# Designing a minibinder against a Kocuria hotdog fold thioesterase

The target was a hotdog fold thioesterase from Kocuria.

Target sequence: MPSEETTTQTAASAAELAKAEDPVALLNSRPGQLDQRLGVTYLEASTERVVARMPVEGNRQPMGLLHGGSTIALCESVASIGAFIHASRTGQAAVGVDVNATHHKSATSGHVTATATPIRLGRTATSHEIVVVDDAGQRVCTARITCFLK

Starting binder: DDDDEVPLTPEEAFEMIKRMLKNSIRRAKKALKKGQGKEAGYRYFFQNSAKSLKKLMKKYKDKLSKKQAKELKKLLKKFKRLVRALEKQAKQ

Predicted complex (target, then binder):
């Protein structure tokens, strides 16, 4: 039997992201499975700011508008990347424990863009605010996400 | 039991902002070649990225030497010129 295993494709790790010269290129070349299904593309990634966009098409709810759940998943993704990069500086992992989101406006076409910024980057927890806008810059969703570090 | 913040060291702050600026410049150049200044969502992103980087340089001002701050200001100026070029694509 060959000792070589078929490699399972894996998302970029927190350690890889923290030390990458271009973390955006790494994220987009090795996406997590849900990000891939949603069509998420990262535009910026750092402890201070994570930005990603996602198409409305392919993520529509039955009435044809952008599904609110896909927007929340996008928020989780950008906040988690920020938390991962922060946690890796001390050799820790991060896990999301709370999401609060308010949907202000429906998106009907094009993309939405989520921007995560830290509220607080602690040793045991992180908190991020996420603002989601449409292609006209109008606010679609506001979220807050807490991660615990371990 | 308090959850202390984990601040960046002066060197970490400088290197992070420099990396962000260099990556922003590279992406803006690529976006120009692709004509992405015609897409409102990309214009909005690049405009806000420039504003955010300026704010970030102010946030970490006390962790930067005068030489480092000057270097980052030069990169920000270069990035802003690229953003203006993207804005011009929307008007062509």
């Amino acid at each position: 039997m060959p000792s070589e295993e078929t490699t399972t494709q894996t998302a970029a790790s927190a350690a890889e992201l923290a030390k990458a010269e271009d973390p955006v290129a790494l994220l987009n070349s090795r996406p997590g499975q849900l990000d891939q299904r949603l069509g998420v593309t990262y535009l910026e990634a750092s402890t201070e700011r994570v930005v990603a966009r996602m198409p409305v098409e392919g993520n529509r709810q039955p009435m044809g508008l952008l599904h609110g759940g896909s927007t929340i998943a996008l928020c989780e993704s950008v906040a988690s990347i920020g938390a991962f990069i922060h946690a890796s500086r001390t050799g820790q992992a991060a896990v999301g424990v709370d999401v609060n989101a308010t949907h202000h406006k429906s998106a009907t076409s094009g993309h939405v863009t989520a921007t995560a910024t830290p509220i607080r980057l602690g040793r045991t927890a992180t908190s991020h605010e996420i603002v989601v806008v449409d292609d006209a810059g109008q606010r679609v969703c506001t979220a807050r996400i807490t991660c615990f570090l371990k | 039991d308090d959850d202390d913040e984990v601040p960046l060291t002066p060197e970490e702050a400088f290197e992070m902002i420099k990396r962000m600026l260099k990556n922003s410049i590279r992406r803006a150049k690529k976006a120009l070649k692709k004509g992405q200044g015609k897409e409102a969502g990309y214009r909005y992103f690049f405009q806000n990225s420039a504003k955010s980087l300026k704010k970030l340089m102010k946030k970490y001002k006390d962790k930067l030497s005068k030489k480092q701050a000057k270097e980052l200001k030069k990169l920000l100026k270069k990035f802003k010129r690229l953003v203006r070029a993207l804005e011009k694509q929307a008007k062509q």

Nothing here was measured experimentally; all structures and binding effects are computational predictions.

## The binder's loops and helices

The first mutant changed binder L to I at position 8 and E to K at position 39. Both loop residues faced target arginines: L8 lay against R89, and E39 formed a salt bridge with R53. Relative to the incumbent, here the starting design, this mutant was predicted to bind far worse. I8 still touched R89, but K39 found no partner, and binder R19 lost its salt bridge to target E21. Reversing the charge near R53 was the likeliest cause.

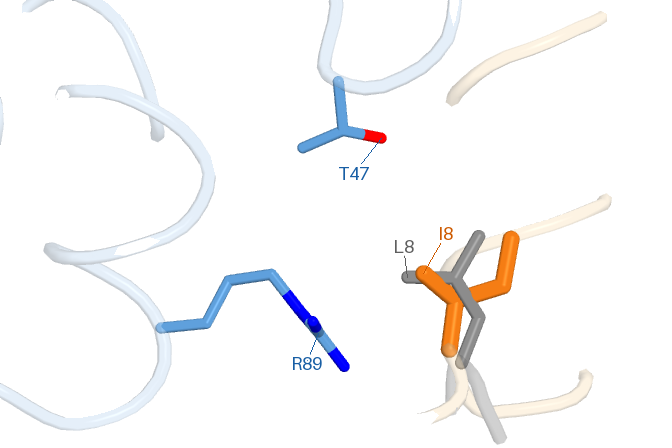
Binder L to I at position 8 near target T47 and R89, with the old side chain gray, the new one orange and target residues blue. In every panel, a dashed line is a polar contact in that particular model; some don't hold up in repeat predictions, and the text doesn't count them.

Next came D to S at position 3 and R to Q at position 26. D3 had hydrogen-bonded to the target's R120 and its R123 to A125 stretch, while R26, in helix 1, paired with target D22. Following these replacements, predicted binding was essentially unaltered, and the incumbent stayed. S3 only grazed target R123 and Q26 made no lasting contact, suggesting that the original contacts were dispensable despite their appealing chemistry.

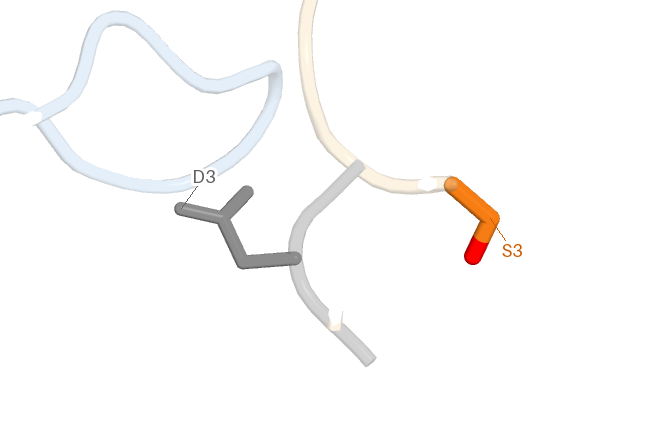
Binder D to S at position 3, with the old binder overlaid on the new pose and no target residue close enough to draw.

Another mutant combined P to D at position 10 with F to H at position 45. P10, in helix 1, had no stable contact; F45, in helix 2, rested on target L43, E44 and V51. The predicted binding verdict was an improvement, and this became the incumbent. D10 remained out of contact, H45 kept the same partners, and binder Y44 shifted from target V133 toward D135 and A136. A smaller, polar ring may suit this partly charged patch, although D10 could have contributed.

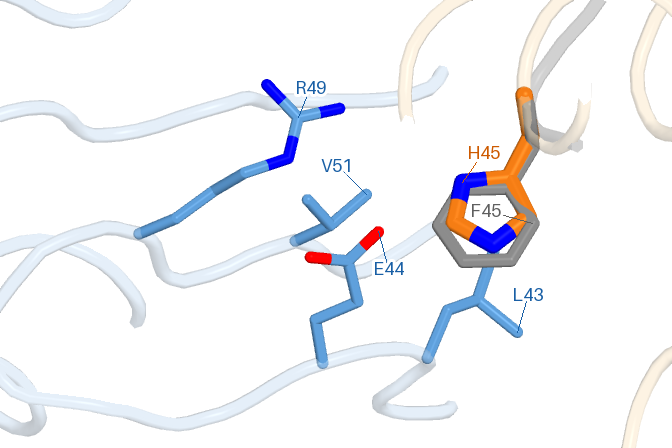
Binder F to H at position 45 beside target L43, E44, R49 and V51.

## Around the target's R89 and strand surface

Binder E to A at position 12 was paired with E to R at position 39. E12 formed a salt bridge with target R89, while E39 had no persistent partner in this incumbent. Compared with it, the mutant was expected to bind far worse and was dropped. A12 lost R89, as did binder V6, P7 and L8, and R39 placed positive charge near target R53. Either a loosened N-terminal loop or repulsion could explain the result.

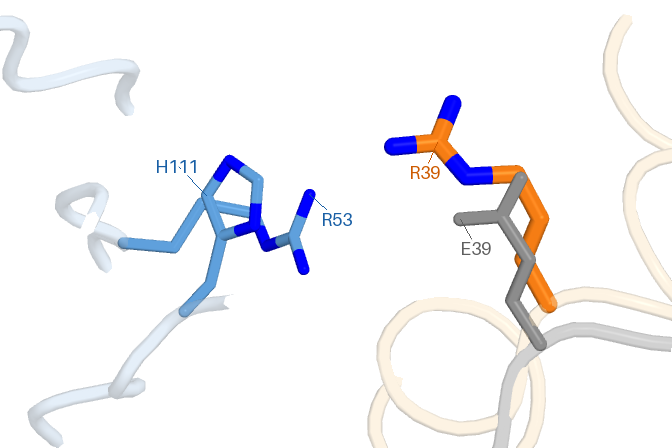
Binder E to R at position 39 near target R53 and H111.

The next replacements were P to D at position 7 and H to Y at position 45. The P7 backbone hydrogen-bonded to target R89, and H45 covered target L43, E44 and V51. Following these changes, predicted binding was reduced. Y45 kept those partners and added a hydrogen bond to E44, but D7 hardly reached R89, and binder V6 lost its bond to that arginine. Proline's rigidity may have held the backbone in place.

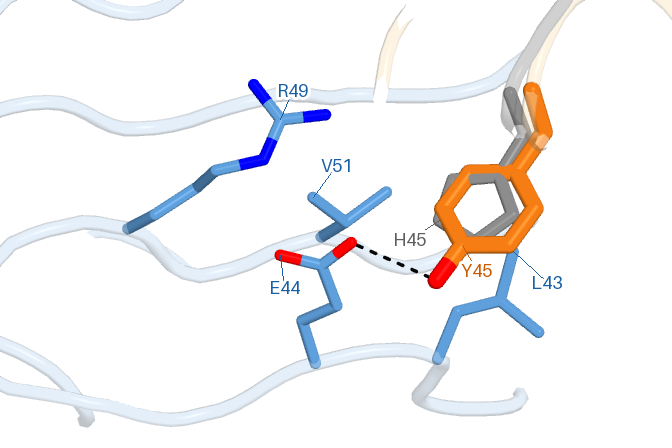
Binder H to Y at position 45 beside target L43, E44, R49 and V51.

V to I at position 6 came with A to G at position 40. V6 nestled against target H86 and R123, its backbone bonding to R89 and L121; A40 only brushed target D135. The predicted verdict was steady binding, so neither was adopted. I6 preserved these interactions and also reached target G122, while G40 stayed peripheral. Position 6 apparently had room for a slightly larger branched side chain.

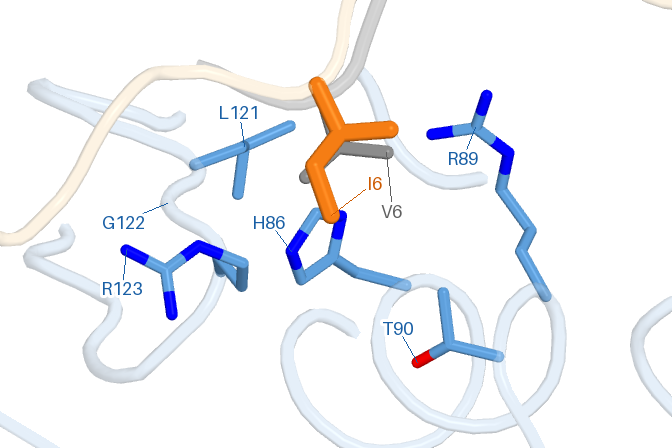
Binder V to I at position 6 among target H86, R89, L121, G122 and R123.

P to D at position 7 returned, now with Y to F at position 44. P7 had its backbone bond to target R89, while Y44 lay across target D135, A136 and G137 and hydrogen-bonded to the A136 backbone. Relative to the incumbent, this mutant was predicted to bind worse. F44, lacking the hydroxyl, touched only A136 and G137, and the loop again lost its hydrogen bonds to R89. That repetition implicated D7, though the missing hydroxyl may also have mattered.

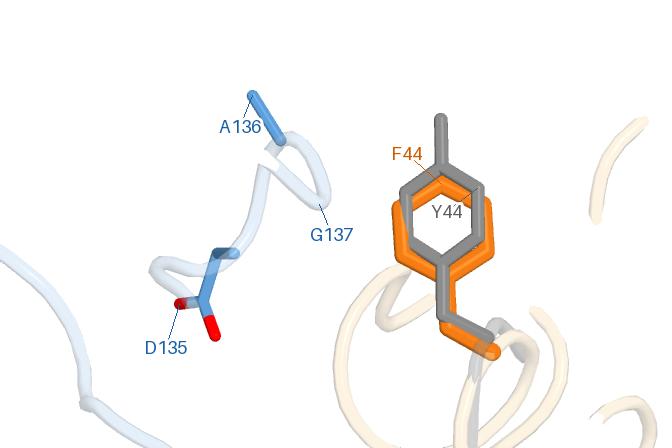
Binder Y to F at position 44 beside target D135, A136 and G137.

## Helix 2 and its neighbours

Two binder tyrosines then changed together: Y to M at position 42 and Y to H at position 44. Y42 leaned on target R53 and hydrogen-bonded to it; Y44 covered the target's D135 to G137 turn. Following these replacements, predicted binding was enhanced, making this the incumbent. M42 touched both target L43 and R53, H44 bonded to the D135 backbone while contacting A136, and binder E39 regained its salt bridge with R53. Flexible methionine and compact histidine may have fitted more easily, but their contributions could not be separated.

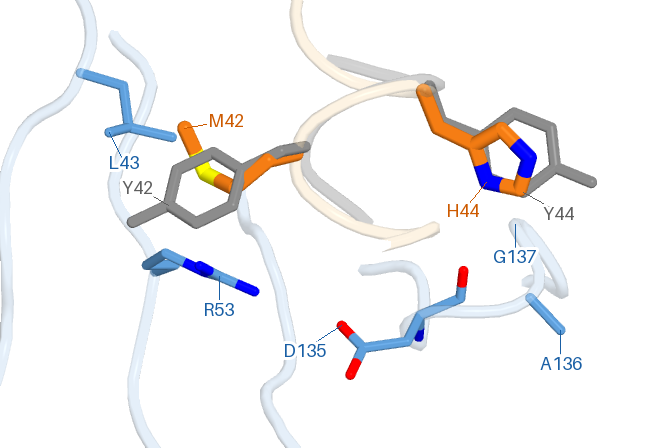
Binder Y to M at position 42 and Y to H at position 44, with target L43, R53, D135, A136 and G137.

The following mutant carried E to S at position 39 and Y to R at position 60. E39 paired with target R53, and Y60 both rested on and hydrogen-bonded to target E48. By prediction, the verdict was worsened binding. S39 scarcely met R53, R60 did not engage E48 despite its complementary charge, and binder K59 lost its salt bridge there too. Weakening either end of helix 2 could have been responsible.

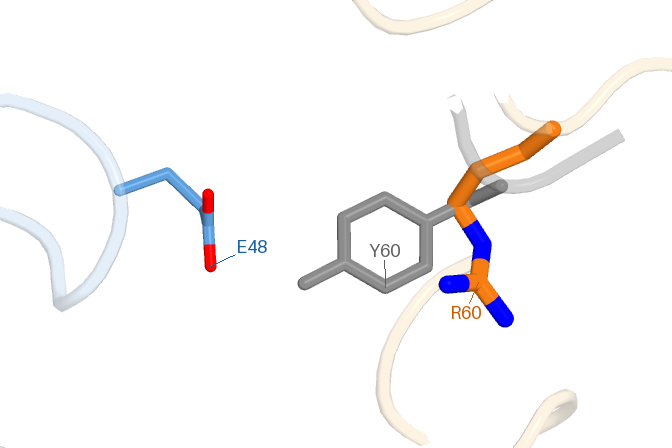
Binder Y to R at position 60 near target E48.

A to P at position 40 was tested with Q to K at position 47. A40 skimmed target D135, and Q47 had no regular partner. Against the incumbent, the mutant was expected to bind about the same and was not kept. P40 and K47 stayed equally marginal, although binder R27 gained a hydrogen bond to the target's L43 backbone. Proline was presumably tolerated because position 40 begins the helix.

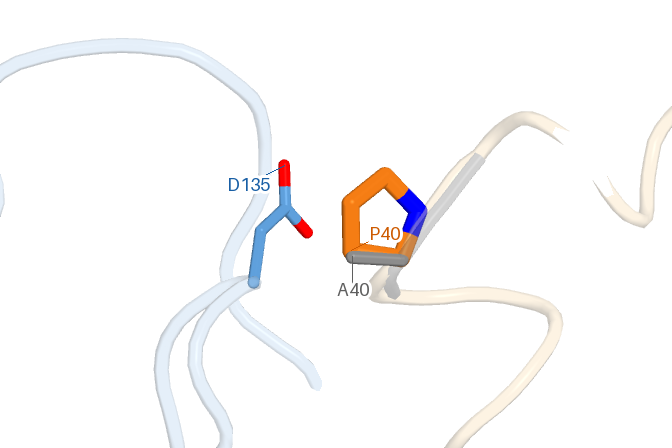
Binder A to P at position 40 near target D135.

Q to K at position 47 was then combined with N to D at position 48. Q47 stood clear of the target, and N48 only just reached target R49. After these replacements, computed binding was effectively unaltered. K47 remained unengaged, D48 formed no salt bridge with R49, and binder M42 slipped off target L43. A nearby opposite charge seemed to offer little without close pairing.

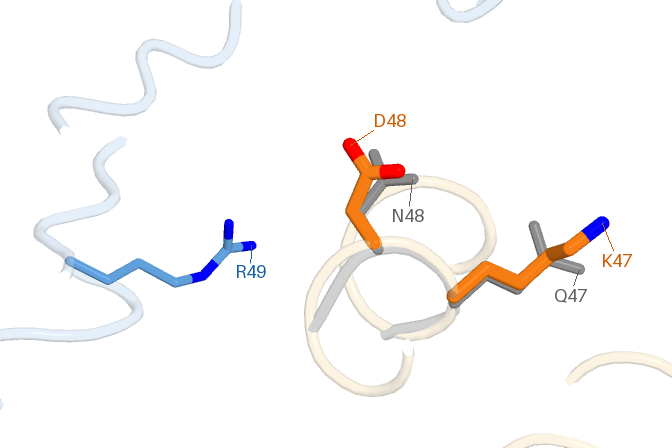
Binder Q to K at position 47 and N to D at position 48 near target R49.

A to P at position 40 was also tried with N to D at position 48, where the old residues grazed target D135 and R49, respectively. The predicted binding verdict was steady, leaving the incumbent in place. Both new contacts were just as faint. Together, these pairings suggested that positions 40, 47 and 48 were tolerant fringe sites.

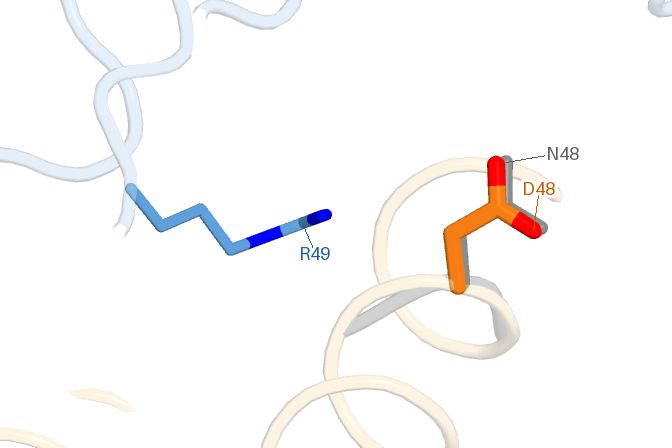
Binder N to D at position 48 near target R49.

Next were R to L at position 27 and H to Q at position 45. R27 formed a salt bridge with target D22 and touched V24; H45 sat on target L43, E44 and V51. Relative to the incumbent, this mutant was predicted to bind less well. L27 contacted L43 instead, while Q45 kept L43 and V51 and hydrogen-bonded to E44. Binder R19 and E39 also lost their salt bridges. Hydrophobic contact perhaps failed to replace the charge pairs, though losing the ring could also have hurt.

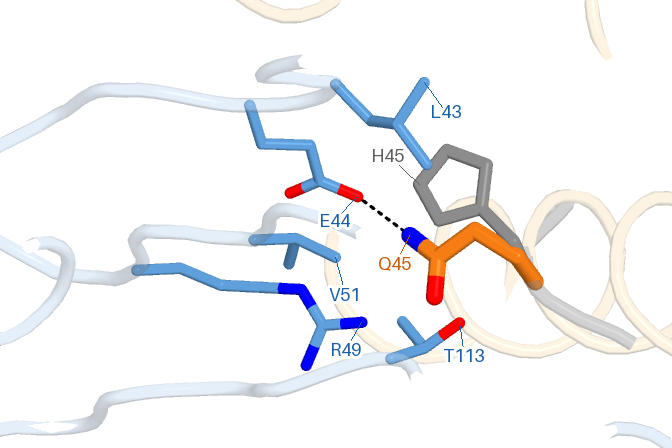
Binder H to Q at position 45 beside target L43, E44, R49 and V51.

## The N-terminal loop and its partners

Another mutant introduced D to N at position 3 and V to P at position 6. D3 bonded along the target's R120 to A125 region, and V6 contacted target H86, R89, L121 and R123. Following these replacements, predicted binding was greatly reduced. N3 merely brushed R120, P6 disengaged, and binder P7 and L8 lost R89. Since serine had been tolerated at position 3, proline was the likelier cause: it lacks the amide hydrogen often needed for backbone pairing.

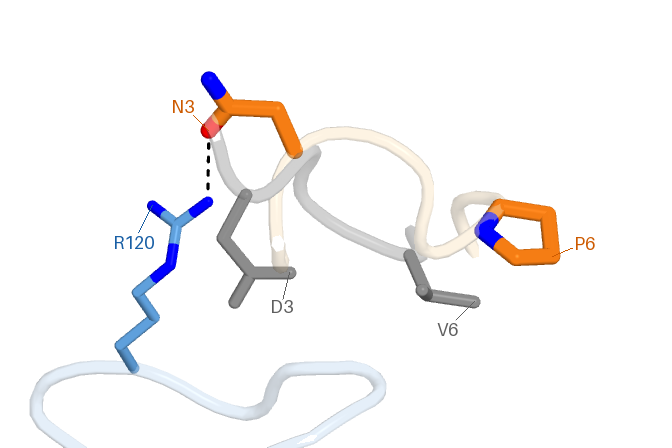
Binder D to N at position 3 and V to P at position 6 near target R120, with the old binder overlaid on the new pose.

In helix 1, E to K at position 12 accompanied R to K at position 19. E12 formed a salt bridge with target R89, and R19 with target E21. The computed verdict was worsened binding. K19 still touched E21 and bonded to the target's A20 backbone, but the salt bridge vanished. K12 lost R89, as did binder V6, P7 and L8. Alanine at position 12 had accompanied the same losses, suggesting that glutamate positioned R89 for the loop.

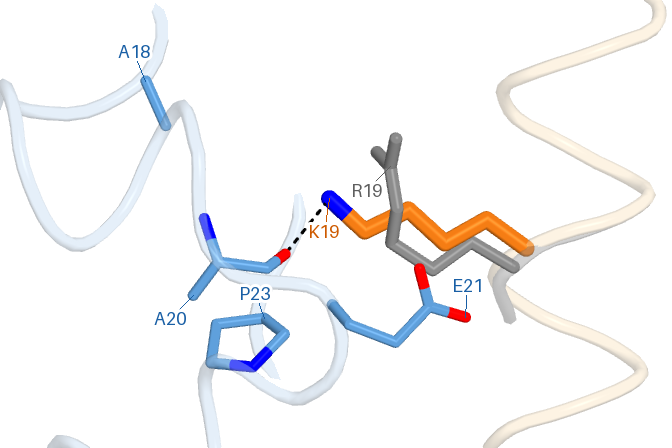
Binder R to K at position 19 near target A20, E21 and P23.

E to I at position 5 was paired with S to H at position 49. E5 lay against target R120, and S49, in helix 2, hydrogen-bonded to target E44. Compared with the incumbent, the mutant was expected to bind far worse. I5 still touched R120, and H49 kept the hydrogen bond while pressing against E44. Binder D3 lost some contacts, and D1 bonded to R120. These changes did not readily explain so large a drop; crowding at position 49 or lost negative charge near R120 may have contributed.

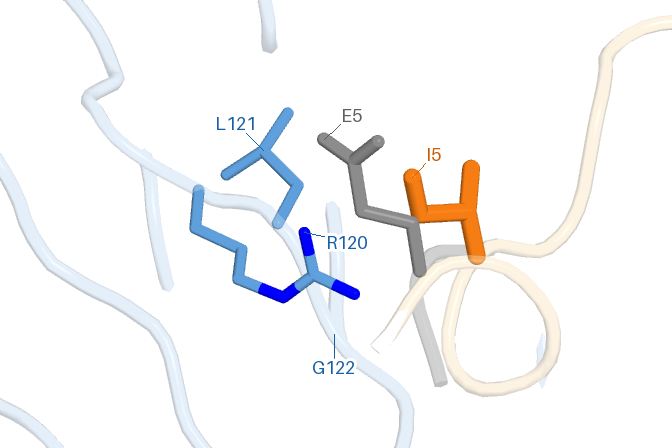
Binder E to I at position 5 beside target R120, L121 and G122.

## What the target wants from a binder

The best design carried P to D at position 10, Y to M at position 42, Y to H at position 44 and F to H at position 45. It was predicted to bind far better than the start, with a confidently modelled interface.

Final binder: DDDDEVPLTDEEAFEMIKRMLKNSIRRAKKALKKGQGKEAGMRHHFQNSAKSLKKLMKKYKDKLSKKQAKELKKLLKKFKRLVRALEKQAKQ

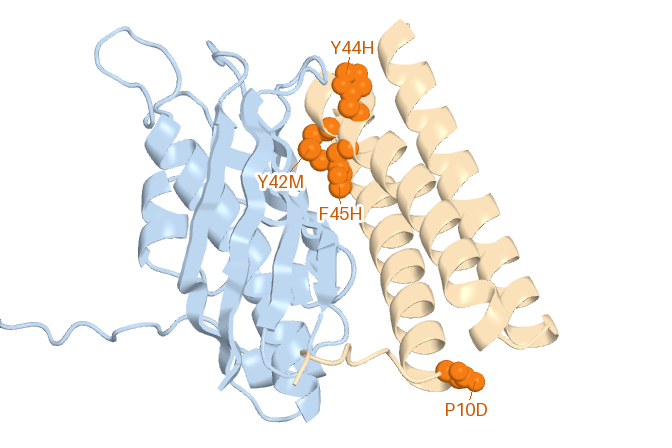
The final complex, with the target pale blue, the binder pale orange and side chains differing from the start shown as orange spheres.

The predictions favored an N-terminal loop secured against target R89 and L121, with valine or isoleucine at binder position 6, proline at 7 and glutamate at 12. On helix 2, they favored methionine at 42 and histidines at 44 and 45, facing the target's L43, V51, R53 and D135 region. They also supported retaining complementary partners: binder R19 and R27 for target E21 and D22, E39 for R53, S49 for E44 and Y60 for E48.

Because replacements came in pairs, these individual preferences remained inferences. Positions 3, 26, 40, 47 and 48 appeared forgiving. The predictions argued against positive charge at 39, proline at 6, aspartate at 7, removing the acid at 12, and combining isoleucine at 5 with histidine at 49.